Student: How does a small helical binder grip a surface that mixes exposed tryptophans and leucines with charged side chains? It has to cover the greasy parts without stranding polar groups. The target is a DUF2147 domain-containing protein from Alphaproteobacteria.

Target sequence: MTATARAAFMAMLLVAGARSAAADGALAGDVTGRWATPGVSAIVELSPCAAERSTLCGTIRWLWEAVDDKGRPRLDSRNADATLRSRPLLGLAILSGLKPRQAGGWEGRIYNPEDGQTYRATVSRHATDTLQIEGCVLFVCQKQVWWKASVLAEALR

Starting binder: EEDQVKRLMKVLMKMLMEEAKENGFSPEEIEAMKKRYKPLFKKSKHKIKDLIDYLKRGEKDEKK

The predicted pose of the binder on its target:
Amino acid sequence: MTATARAAFMAMLLVAGARSAAADGALAGDVTGRWATPGVSAIVELSPCAAERSTLCGTIRWLWEAVDDKGRPRLDSRNADATLRSRPLLGLAILSGLKPRQAGGWEGRIYNPEDGQTYRATVSRHATDTLQIEGCVLFVCQKQVWWKASVLAEALR
Amino acid sequence: EEDQVKRLMKVLMKMLMEEAKENGFSPEEIEAMKKRYKPLFKKSKHKIKDLIDYLKRGEKDEKK
Repeated sequence: MTATARAAFMAMLLVAGARSAAADGALAGDVTGRWATPGVSAIVELSPCAAERSTLCGTIRWLWEAVDDKGRPRLDSRNADATLRSRPLLGLAILSGLKPRQAGGWEGRIYNPEDGQTYRATVSRHATDTLQIEGCVLFVCQKQVWWKASVLAEALR
Repeated sequence: EEDQVKRLMKVLMKMLMEEAKENGFSPEEIEAMKKRYKPLFKKSKHKIKDLIDYLKRGEKDEKK
């Protein structure tokens, strides 16, 4: 059932982060741009939402697993809404409705196509080249660290 | 091209290990993860090459 990338993601669900709070604050401009999700399963671009420019959206621009086992583009096939299941994962907005928080950072929703569920999310700058993404359901929260795509591009030089 | 693949694989592994460290994994657990992911990266050279192509296009697009 779970692929290796899914197993790595699930392992992070069981581990609470034991680190100090990031000191760089939650500046709006610092979160836009392209970011690599854990294990570089995707590159996601954070930018103003087309439907509401005062909010930020995160859109999949590249996928490690871009095709299914039959070579067809991966679809949002686990979505709870059957009318949405035929849409491709590439180009899908998985972060949406991100609005500034008073305490800093951005708050909105993150959609996980692996389980078809949407979670309450916070997004904030973590360090010079990283974001922290925290997704929550009920009283359980998980943190991810996303890396700025330019860090990967620098390795090509 | 093969040098870029090797360099990118090293960065990808470093990023994965840094994420594990920040999530509280022990050095022993991190080493086990490294052993698990290294052969997966080697089997996935075509995906790493695709990532390289994507990153090169993104760099050109960001330069006006």

Tutor: The binder uses two helices. The first lies along target W147, L152 and A155. The second covers target I43, W62 and W64, and also reaches L152 and L156. Every structure and effect here is a model's prediction, untested by experiment.

Student: What does Q to K at position 4 do?

Tutor: It is predicted to be neutral. This first-helix residue still rests on target L156 but loses its hydrogen bond to that backbone, so the bond seems dispensable. Q4 stays.

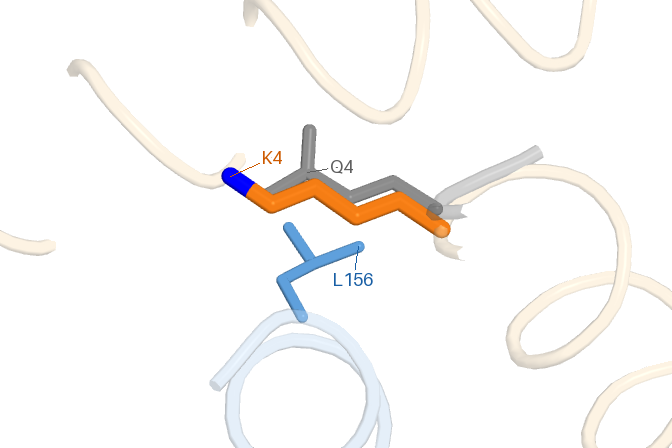
Q to K at position 4 beside target L156, with the old side chain gray, the new one orange and the target blue. The close-ups each come from a single predicted structure, whose polar contacts are dashed; only those that persist from model to model count as bonds in the text.

Student: What about F to L at position 41, L to G at 55 and E to D at 59?

Tutor: That mutant is a far poorer predicted binder, with no reliable placement. Glycine removes the side chain covering target L152 and L156 and may loosen the second helix, while aspartate shortens the partner of target R157. Their effects can't be separated.

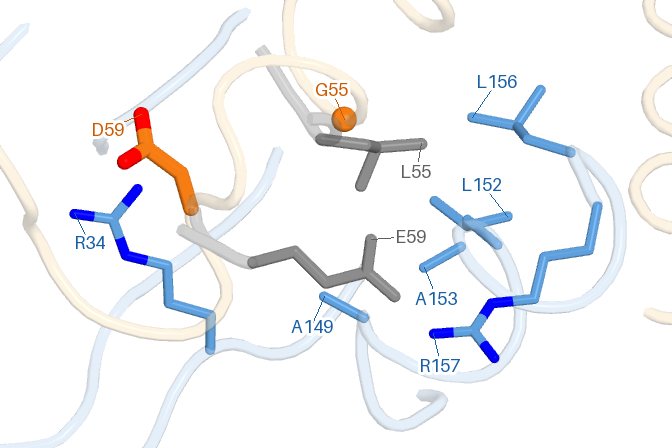
L to G at position 55 and E to D at 59, near target L152, L156 and R157.

Student: And R to Y at position 7, L to W at 8 and R to S at 36?

Tutor: These are predicted to be strongly deleterious, leaving the binding mode uncertain. Binder R7 hydrogen-bonds to the backbone of target A155 and L156, and L8 lies against target L152. Two large rings may not fit there.

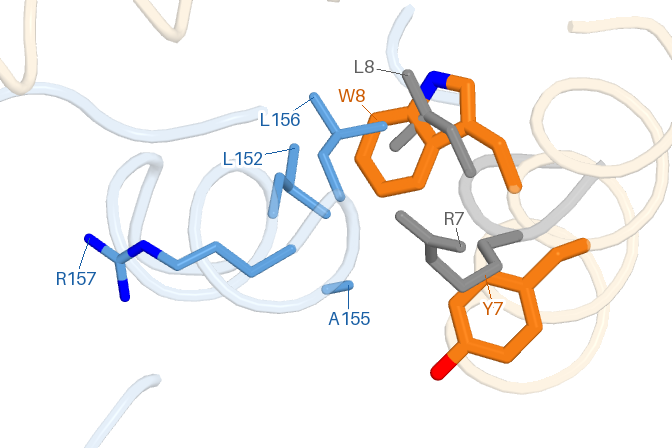
R to Y at position 7 and L to W at 8, near target L152, A155 and L156.

Student: How about M to L at position 15, E to L at 19 and K to W at 56?

Tutor: They are expected to reduce affinity sharply. The original residues touch target W147 and L152, P38, and L156, respectively. No credible complex emerges to show which mutation is responsible, but extra hydrophobicity is evidently no guarantee.

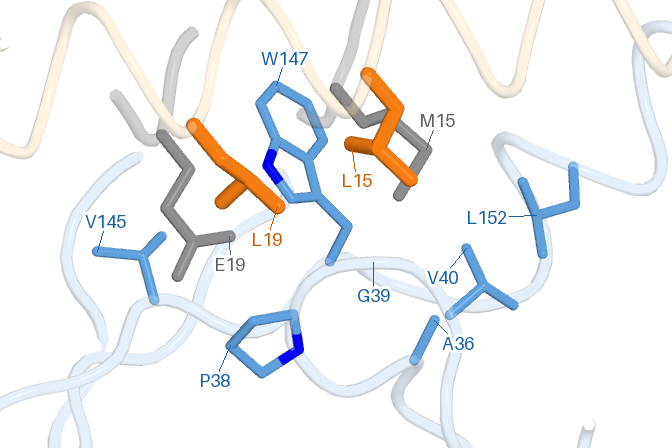
M to L at position 15 and E to L at 19, near target P38, W147 and L152.

Student: L to I at position 8?

Tutor: This is predicted to be beneficial and becomes the best design so far. Isoleucine keeps target L152 and adds L156, while binder V11 also reaches L152. The isomers differ in branching, so shape probably explains the gain.

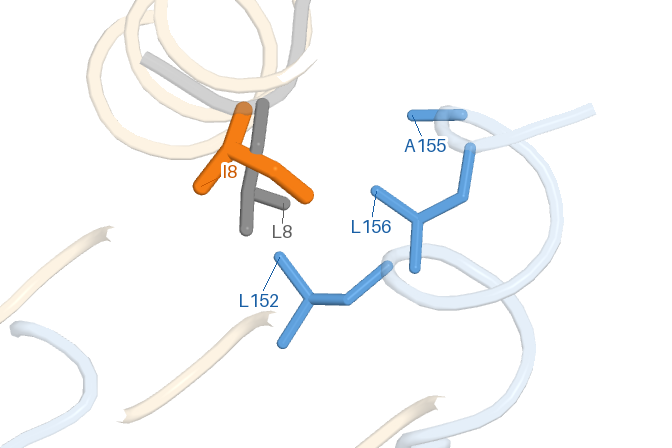
L to I at position 8, near target L152, A155 and L156.

Student: What follows from L to M at position 12, E to Q at 19 and I to V at 52?

Tutor: The set is predicted to be neutral and isn't kept. Binder M12 still covers target V40 and W64, and V52 still meets target L156. Binder Q19 adds hydrogen bonds to the backbone of target K143 and V145, without net benefit.

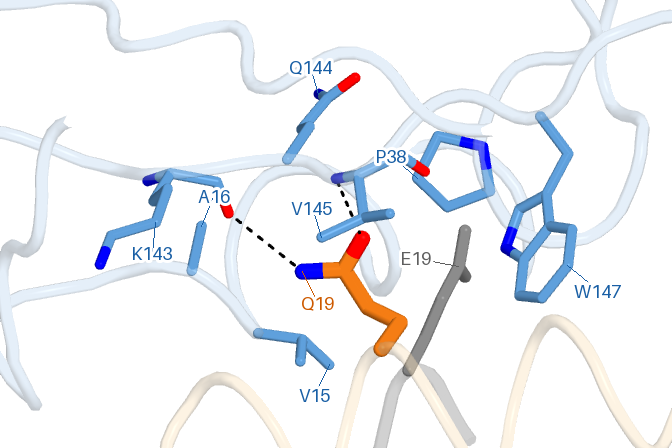
E to Q at position 19, near target P38, K143 and V145.

Student: F to L at position 41 with L to W at 55?

Tutor: The pair is predicted to destabilize the complex greatly. Binder W55 reaches more target residues, including R34, A149 and S150, but loses L152, as does binder V11. Position 41 almost lets go of target W64. Possibly the large ring disrupts a close fit.

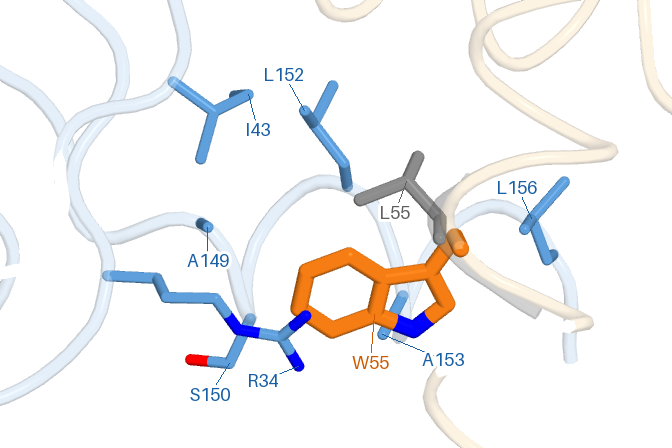
L to W at position 55, near target R34, A149, L152 and L156.

Student: And L to N at position 51?

Tutor: Alone, it is predicted to be very harmful, and the binder has no dependable position. This second-helix leucine sits against target V40 and W62. A polar amide there would likely shed water without finding replacement hydrogen bonds.

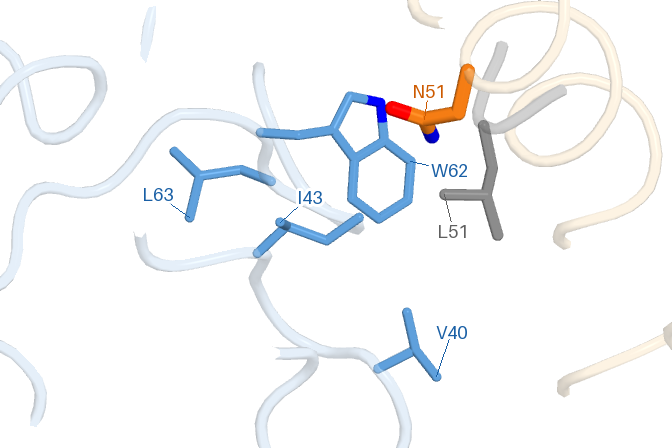
L to N at position 51, overlaid on the earlier design's pose near target V40, I43 and W62.

Student: What about Y to F at position 54?

Tutor: It is predicted to be harmless, though no improvement, so tyrosine stays. The hydrogen bond to target R34 disappears, but the ring still lies against R34, I43, R61 and W62. The hydroxyl appears optional.

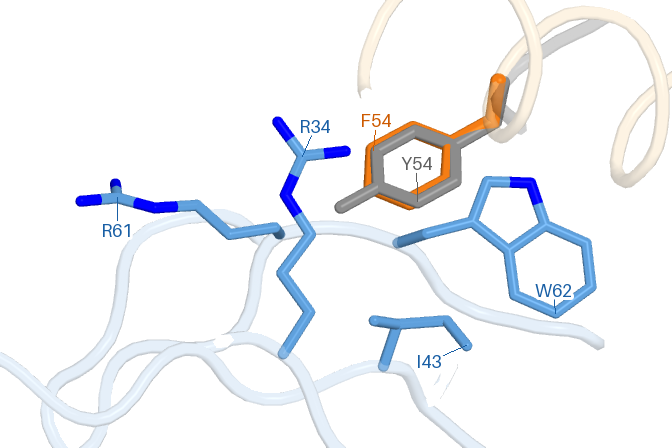
Y to F at position 54, among target R34, I43, R61 and W62.

Student: V to G at position 11 with M to V at 33?

Tutor: This mutant is a poorer predicted binder. Glycine scarcely reaches target L152, where valine made solid contact, and may weaken the first helix. Binder position 33 loses only a glancing contact, so I suspect the glycine, though it isn't isolated.

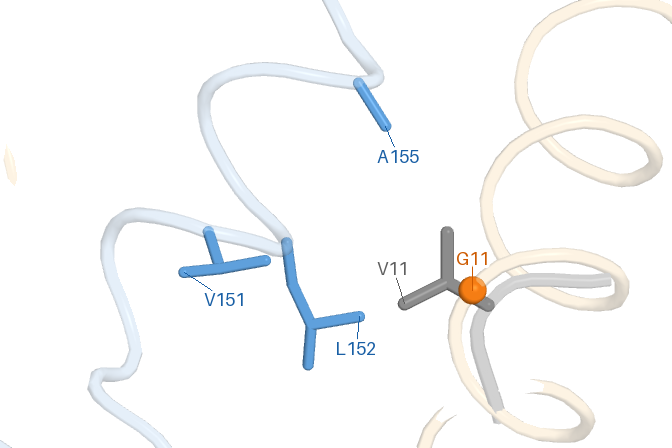
V to G at position 11, near target V151, L152 and A155.

Student: E to Y at position 59 with D to I at 61?

Tutor: Together they are expected to enhance affinity, giving a new best design so far. Neither acid holds a steady contact in the preceding design. Now binder Y59, late in the second helix, lies on target S150 and A153 and hydrogen-bonds to the S150 backbone. Binder I61, in the following loop, covers target A153, L156 and R157. The pair plausibly buries more of that target helix.

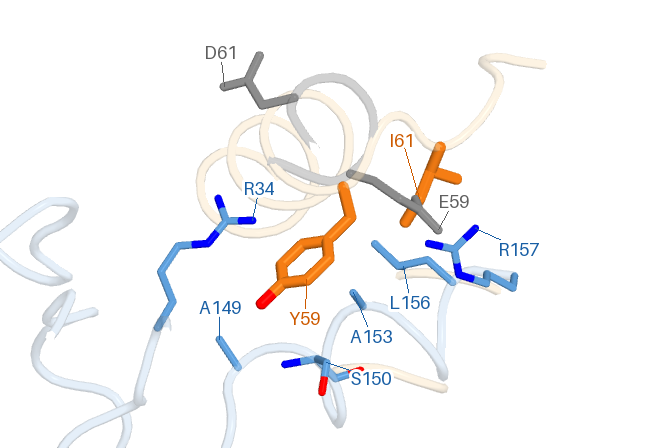
E to Y at position 59 and D to I at 61, near target S150, A153, L156 and R157.

Student: M to V at position 15 with E to Q at 19?

Tutor: They are predicted to be deleterious. Valine keeps target W147 but loses V151 and L152, while glutamine trades a backbone hydrogen bond with target V145 for one with G39. Since Q19 also appears in a neutral mutant, valine's shorter reach is the likelier cause.

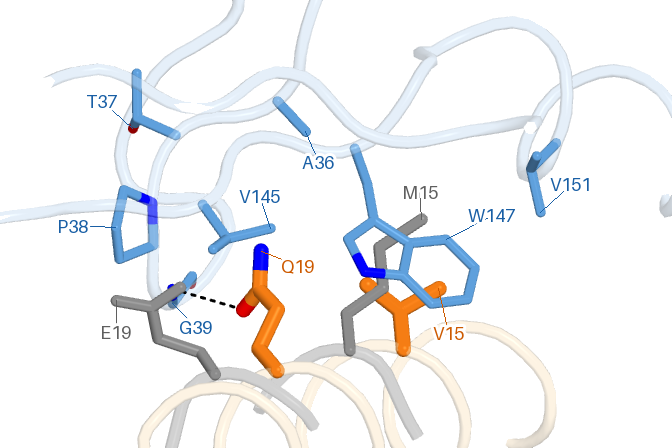
M to V at position 15 and E to Q at 19, near target G39, V145, W147 and V151.

Student: L to M at position 12, D to S at 50 and Y to F at 54?

Tutor: This trio is predicted to stabilize the complex and becomes the best design so far. Binder M12 retains target V40 and W64, and S50 preserves the hydrogen bond to target W62. Binder F54, L51 and L55 gain target R34, I43 and A153, respectively. F54 alone is neutral in an earlier design, so credit stays with the combination.

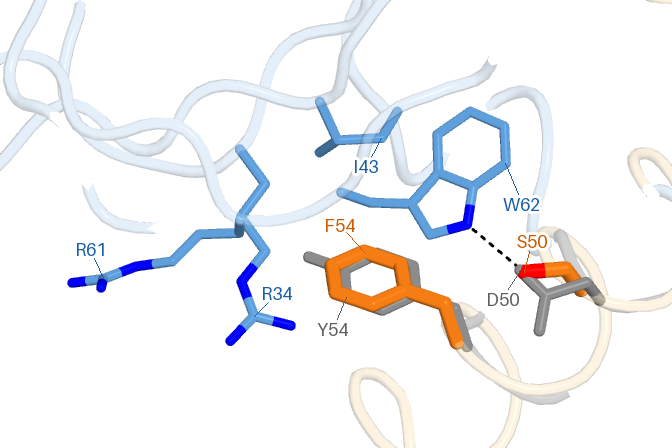
D to S at position 50 and Y to F at 54, near target R34, I43 and W62.

Student: L to I at position 16 with I to Q at 48?

Tutor: The pair is predicted to be harmful. Binder I16 newly touches target G39, but L51 loses target I43. Binder Q48 still meets target W64, though a polar amide may suit that ring less well than isoleucine.

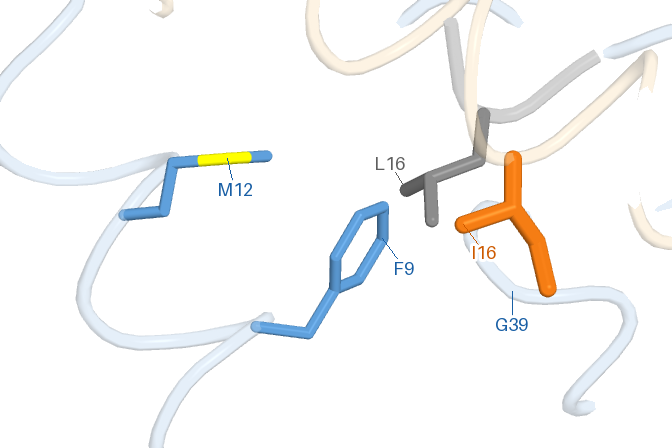
L to I at position 16, near target F9, M12 and G39.

Student: M to F at position 15, E to Y at 22 and K to M at 47?

Tutor: Overall they are predicted to be neutral and aren't adopted. Binder F15 adds target V40, and Y22 hydrogen-bonds to target Q132 instead of H126. Salt bridges from binder positions 22 and 47 to target K143 and E65 vanish, so gains and losses may cancel.

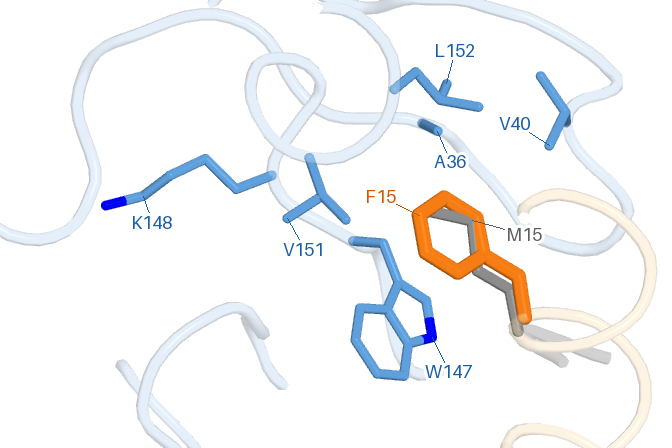
M to F at position 15, near target V40, W147, V151 and L152.

Student: E to G at position 18?

Tutor: Affinity is expected to stay about the same, so glutamate remains. Its contact with target W147 is lost, suggesting that it contributes little.

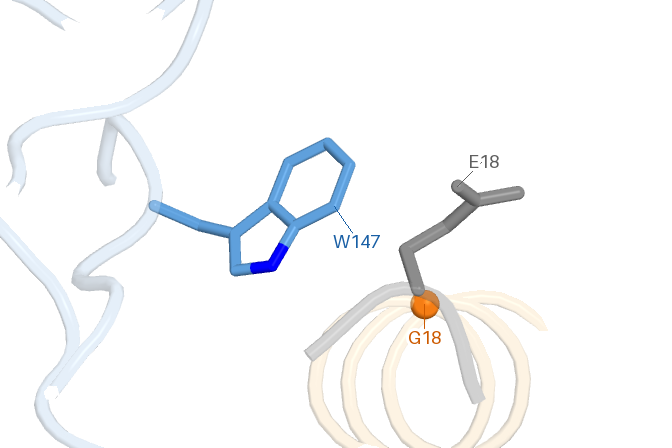
E to G at position 18, beside target W147.

Student: K to W at position 47 with L to F at 55?

Tutor: These are predicted to be severely destabilizing, with no trustworthy arrangement of the complex. Binder K47 lies on target W64 and pairs with E65, while L55 fits against target L152, A153 and L156. Either new ring could crowd the interface.

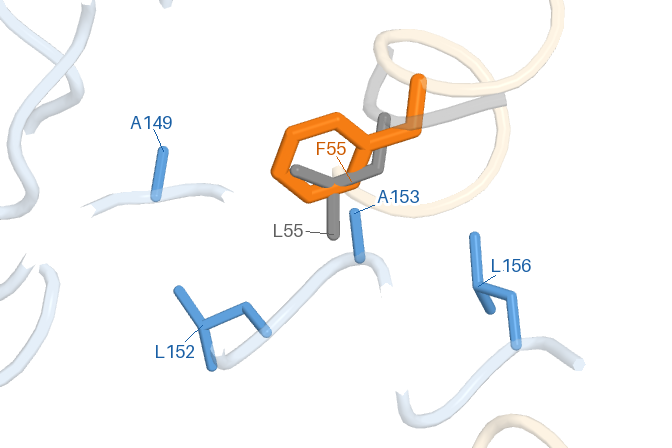
L to F at position 55, near target A149, L152, A153 and L156.

Student: Which design comes out best overall?

Tutor: The one carrying I8, M12, S50, F54, Y59 and I61. It is a far better predicted binder than the start, with a confidently modelled interface.

Final binder: EEDQVKRIMKVMMKMLMEEAKENGFSPEEIEAMKKRYKPLFKKSKHKIKSLIDFLKRGYKIEKK

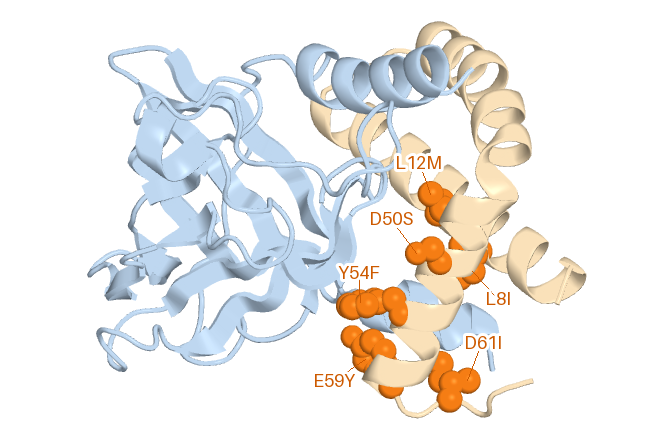
The final complex, with the target pale blue, the binder pale orange and side chains that differ from the start as orange spheres.

Student: So what does this target want?

Tutor: The predictions favor well-fitted aliphatic side chains around target L152 and L156: binder I8, V11 and L55, with Y59 and I61 extending the coverage. Binder position 15 seems to need enough reach to span target W147 to L152. Around target I43, W62 and W64, they favor leucine at binder position 51, an aromatic ring at 54, nonpolar residues at 12 and 48, and a small hydrogen-bonding group at 50.

They argue against a polar amide at 51 and, less certainly because other mutations come along, against glycine at 11 or 55 and bulky rings at 8 or 55. Fit appears to matter more than added contacts or any one hydrogen bond.